# Designing a minibinder for a stress-response A/B barrel protein

The target is a stress-response A/B barrel domain-containing protein from leotiomyceta.

Target sequence: MPITRVTLFKVPEEEHRQQLLAMYKTMAQDALKDGKPYIRSVRAGSTFDDQRRQGYTLAVVSEFDSVDDMNYYDNDCKAHANLKVVAKNVHQGVMMTFFESVTN

Starting binder: GYLTKEEAKTILNTFAMVIQRNNINDPRFSQAVWILYLGYREGEKRKVDKEEMRKVFESMKKYMTKEEAIKLIKILQ

All structures and binding effects here are computed estimates that only experiments could confirm.

## Around target Asn82 and Val85

What does V33T/R41E do to the starting binder? It brings a large predicted loss, with no reliable bound structure. In binder helix 2, Val33 rests on target Val85, while Arg41 lies against target Thr26 and forms a salt bridge with target Asp30. Threonine adds polarity to a hydrophobic contact and glutamate could repel Asp30, so either replacement may be responsible.

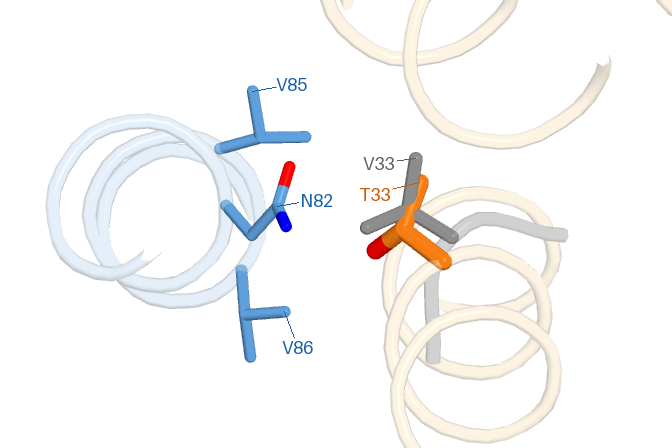
V33T beside target Asn82, Val85 and Val86, with the old side chain gray, the new one orange and target residues blue. In every panel, a dashed line is a polar contact in that particular model; some don't hold up in repeat predictions, and the text doesn't count them.

How does N13Q, in helix 1, fare? Predicted binding is about the same. Binder Asn13 touches target Lys78 and hydrogen-bonds to target Asn82; the longer glutamine keeps only the Lys78 contact. That hydrogen bond seems dispensable, but without a gain the parent sequence, meaning the best design so far, stays as it is.

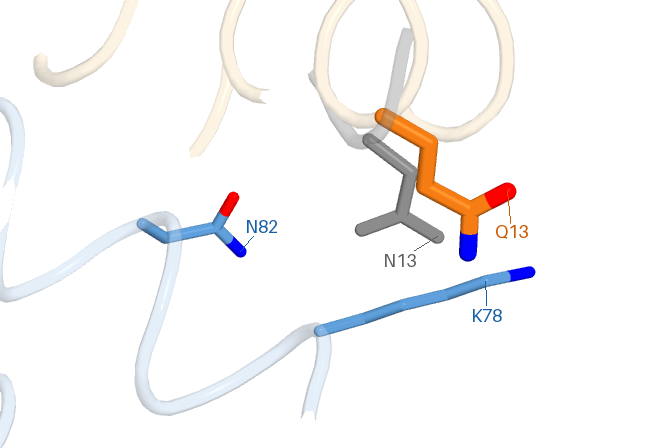
N13Q with target Lys78 and Asn82.

What happens with L12V, one position earlier? The prediction is essentially unchanged, and Leu12 stays. Leucine sits against target Asn82, which the shorter valine only grazes, while binder Ala16 picks up target Ala81. A long side chain appears unnecessary here.

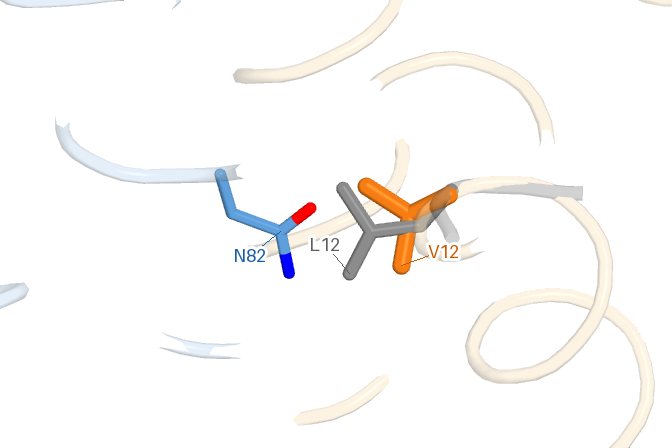
L12V next to target Asn82.

And N25H/V33P? This variant gives a predicted loss, and its placement on the target is uncertain. The parent sequence uses loop residue Asn25 to hydrogen-bond to target Lys88, and Val33 to cover target Val85. Histidine might miss that bond and proline might distort helix 2, but their effects cannot be separated.

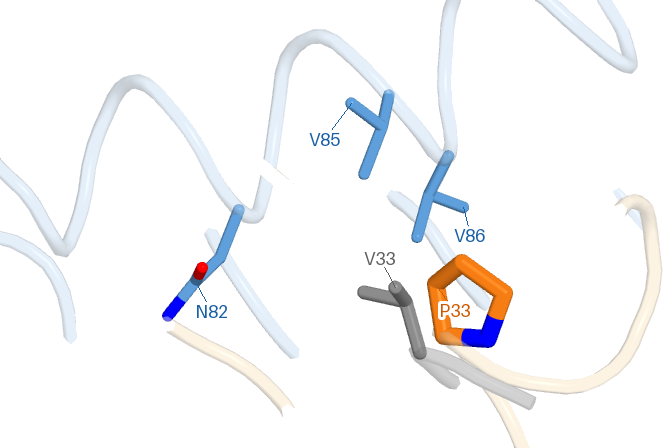
V33P with target Asn82, Val85 and Val86.

## Helix 2 opposite target Ala22 to Asp30

What comes of R41H? It yields a predicted gain and enters the parent sequence. Histidine keeps arginine's contact with target Thr26 and swaps the salt bridge to target Asp30 for a hydrogen bond. Binder Ser30 also gains a hydrogen bond to target Asn89, and binder Tyr37 settles against target Ala22. A compact polar ring may let the helix seat better than a long, flexible arginine does.

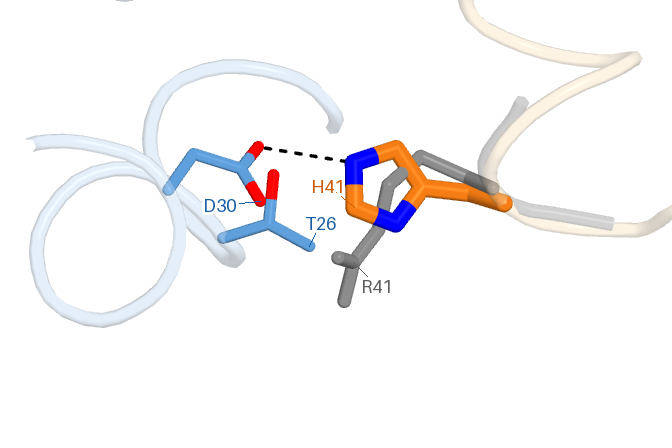
R41H with target Thr26 and Asp30.

How does Y37W, one turn away, compare? The result is a predicted gain, and Trp37 is carried forward. Tyrosine lies on target Ala22 and Met23 and hydrogen-bonds to target Thr26 and the Ala22 backbone. Tryptophan keeps the packing without either bond, and binder Ser30 loses its bond to target Asn89. Covering this nonpolar patch with a broader ring probably outweighs those bonds.

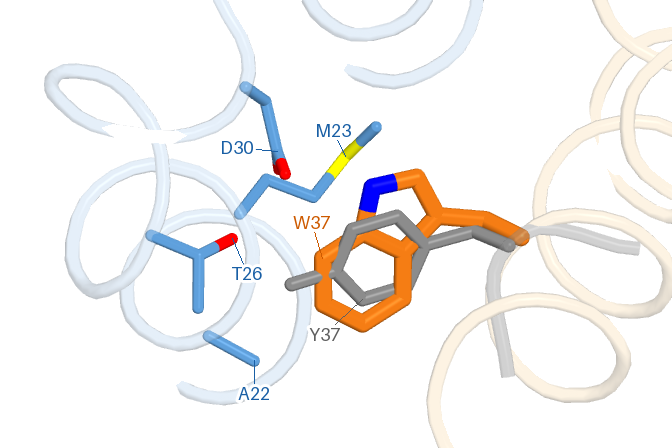
Y37W with target Ala22, Met23, Thr26 and Asp30.

## Helix 1 and neighbouring positions

What is the effect of L12D/V33Q? A large loss is predicted, and no dependable complex emerges. Binder Leu12 and Val33, which meet target Asn82 and Val85 respectively, both give way to polar residues. Burying a charge or an amide could be costly. Every variant that changes Val33 fares worse, though always with a second replacement that may share the blame.

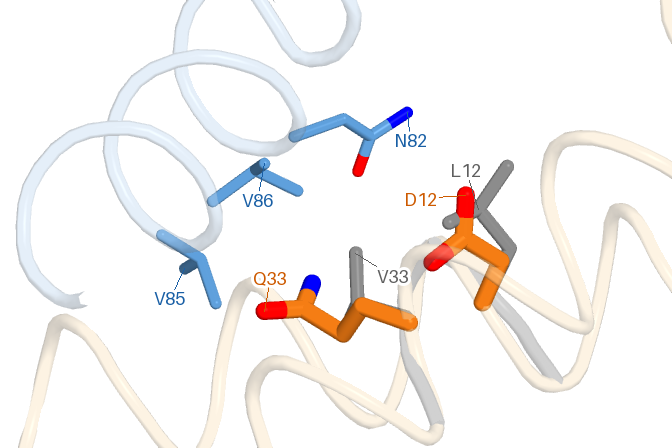
L12D/V33Q laid onto the earlier design's pose, with target Asn82, Val85 and Val86.

What follows from Q20K? Predicted binding suffers a large loss, leaving the binder without a well-defined position. In the parent sequence, Gln20 of helix 1 lies against target Ala81, Lys84 and Val85. Lysine would bring a positive charge close to Lys84 and two nonpolar side chains, a plausible mismatch.

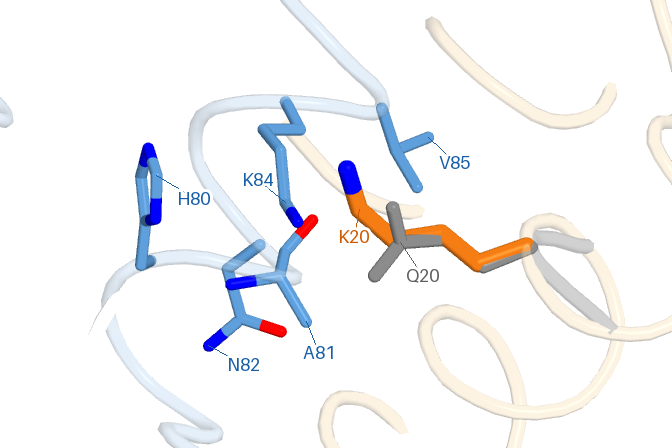
Q20K laid onto the earlier design's pose, with target His80, Ala81, Asn82, Lys84 and Val85.

What about Q20V at the same position? This time there is a predicted gain, and Val20 joins the parent sequence. Valine retains glutamine's contacts with target Ala81 and Lys84 but no longer reaches Val85, and binder Met17 now meets target Lys78. A short hydrophobic group likely suits the alanine methyl and the hydrocarbon stem of Lys84.

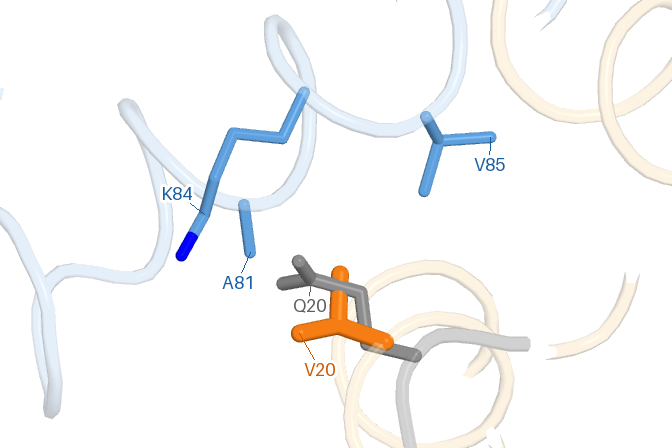
Q20V with target Ala81, Lys84 and Val85.

Where does L12A/I35N lead? To a predicted gain, so both replacements are kept. Binder Ala12 only skims target Asn82, where leucine made firmer contact, and position 35 in helix 2 has no consistent target contact before or after. Elsewhere, binder Met17 adds target Asp76 and Ala81, and binder Trp34 adds target Val86. The helices may settle closer, but neither replacement can be credited alone.

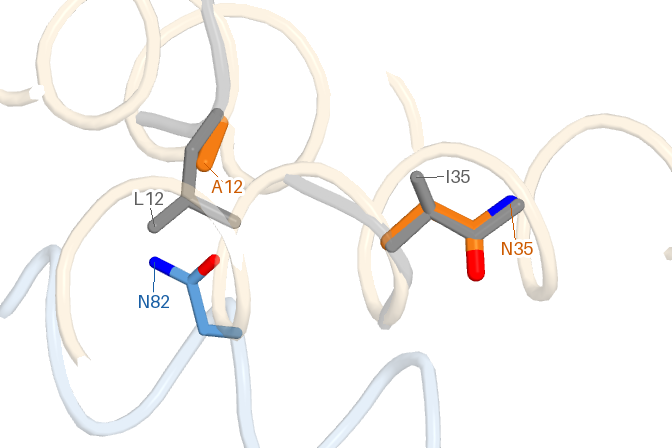
L12A/I35N, with target Asn82.

## The periphery and the edge of helix 2

Does K66E matter? It leaves predicted binding level and is not adopted. Neither lysine nor glutamate at this helix 4 position makes a lasting target contact, which probably explains why reversing the charge does so little.

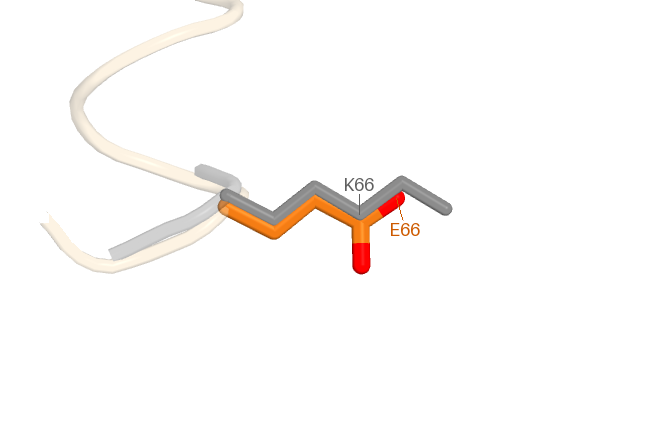
K66E, with no target residue close enough to be drawn.

What does D26T change? Little in predicted binding, so the binder keeps Asp26. This loop position has no stable contact with the target as either aspartate or threonine, and its charge seems unimportant.

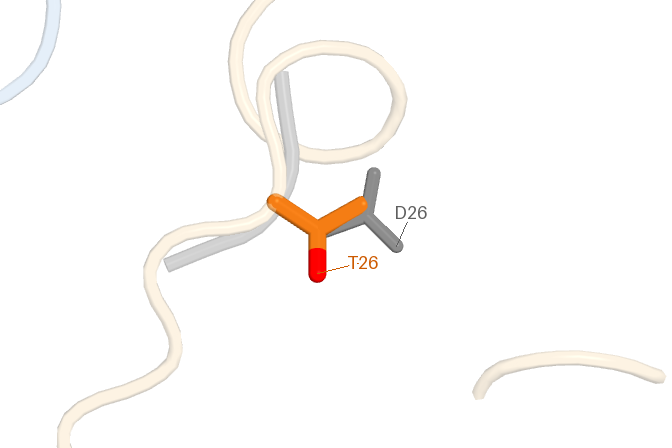
D26T, with no target residue near enough to show.

How does the interface respond to H41Y? With a large predicted loss. Binder His41 sits on target Thr26 and hydrogen-bonds to both Thr26 and target Asp30, whereas tyrosine lies on target Ala22 and Met23 instead.

The change spreads. Binder Trp34 picks up target His16 and a backbone hydrogen bond with target Gln19, and binder Ser30 makes one with target Asn89. Meanwhile, binder Asn13, Met17 and Asn23 lose their respective contacts with target Lys78, Ala81 and Lys88. The larger ring seems unable to fill histidine's polar role, and the binder shifts to a poorer fit.

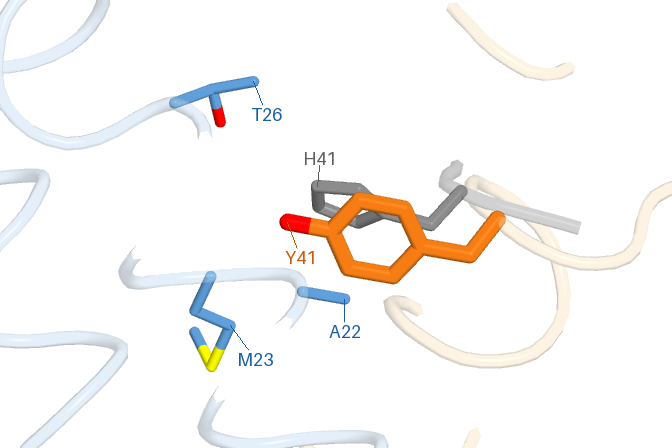
H41Y with target Ala22, Met23 and Thr26, showing the old binder laid onto the new pose.

What happens with P27K, at the start of helix 2? There is no clear predicted gain or loss, and Pro27 remains. Proline and lysine both just brush target Asn89, so the position probably contributes little.

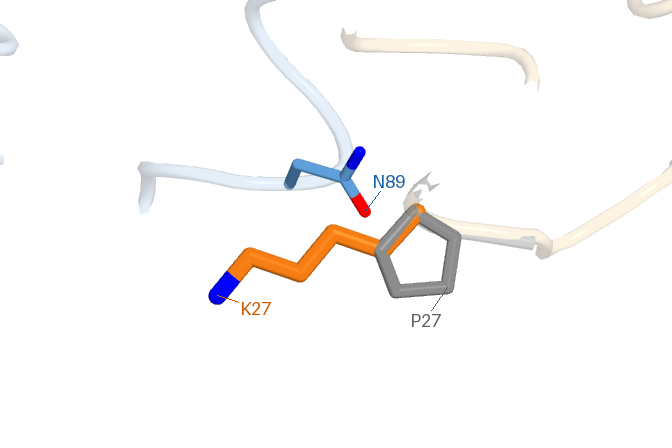
P27K near target Asn89.

## The middle of helix 1

How does A16Q fare? It produces a large predicted loss, and the complex cannot be modelled with confidence. Binder Ala16 nestles against target Ala81 and Asn82. Its methyl group lets the helices approach closely, and glutamine probably has no room there.

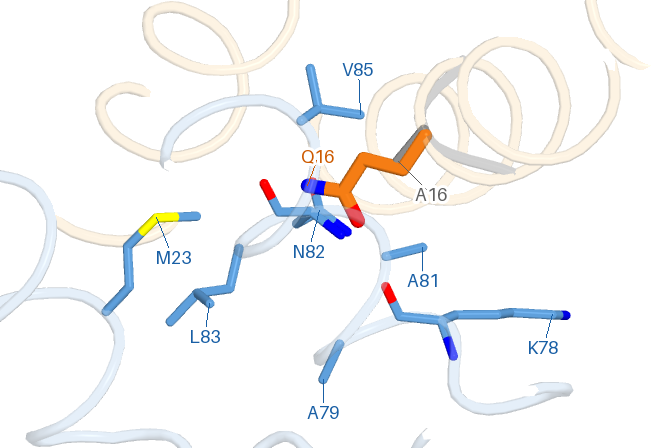
A16Q laid onto the earlier design's pose, with target Met23, Lys78, Ala79, Ala81, Asn82, Leu83 and Val85.

What about I19T, a turn further along? Predicted binding holds steady, and Ile19 is retained. Threonine touches target Val85 as isoleucine does, although binder Trp34 loses its contact with target Val86. Both side chains branch near the backbone, which may be enough to preserve the fit.

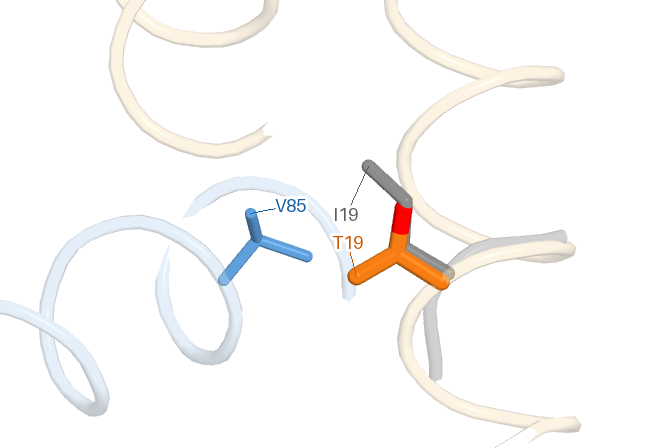
I19T against target Val85.

And what does A16T do? It causes a large predicted loss, with no trustworthy binding arrangement. Threonine is shorter than glutamine but still bulkier than the alanine lying against target Ala81 and Asn82. The two variants together suggest a tight space, though both also add polarity.

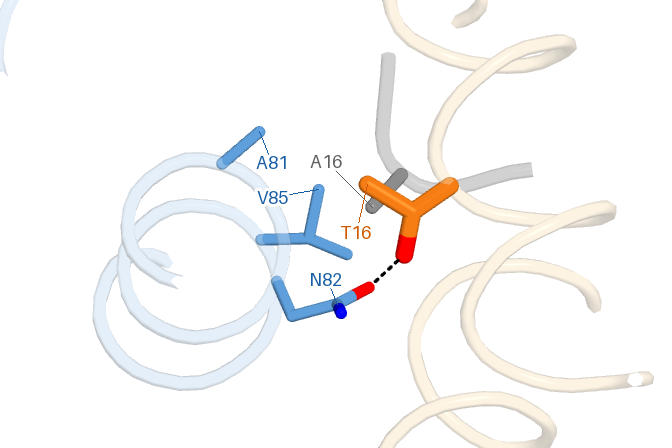
A16T with target Ala81, Asn82 and Val85.

## What this target wants from a binder

The best design carries L12A/Q20V/I35N/Y37W/H41 in place of the starting residues, the last through R41H. It shows a large predicted gain over the starting binder, and its interface is modelled with confidence.

Final binder: GYLTKEEAKTIANTFAMVIVRNNINDPRFSQAVWNLWLGYHEGEKRKVDKEEMRKVFESMKKYMTKEEAIKLIKILQ

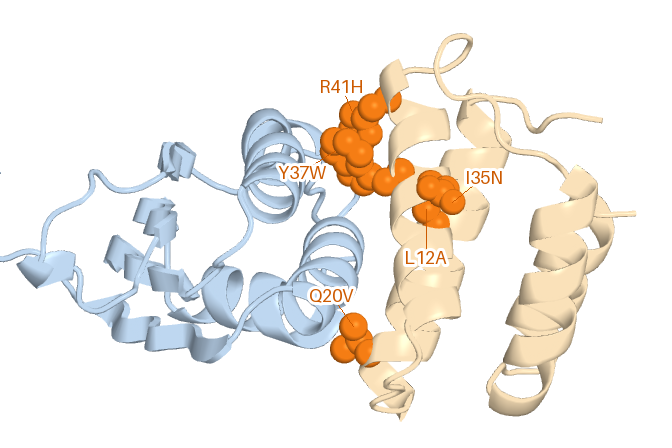
The final complex, with the target pale blue, the binder pale orange and side chains that differ from the start as orange spheres.

On binder helix 1, the predictions favor tiny Ala16 against target Ala81 and Asn82, and short, hydrophobic Val20 against target Ala81 and Lys84. Binder Met17 spans target Asp76, Lys78 and Ala81, while isoleucine or threonine at binder position 19 can meet target Val85. Binder position 12 can be small.

On helix 2, they favor broad, aromatic Trp37 over target Ala22 and Met23, and compact His41 hydrogen-bonding to target Thr26 and Asp30. Binder Val33, against target Asn82 and Val85, is best kept, although it is never changed alone. Three other binder residues support the modelled interface but are never replaced: Trp34 on target Gln19, Met23 and Val86, Ser30 bonding to the target Val85 backbone, and Asn23 bonding to target Lys88.

In the binder, the predictions argue against larger polar residues at 16, lysine at 20 and tyrosine at 41. Less firmly, they discourage polar residues or proline at 33, and acidic residues at 12 or 41.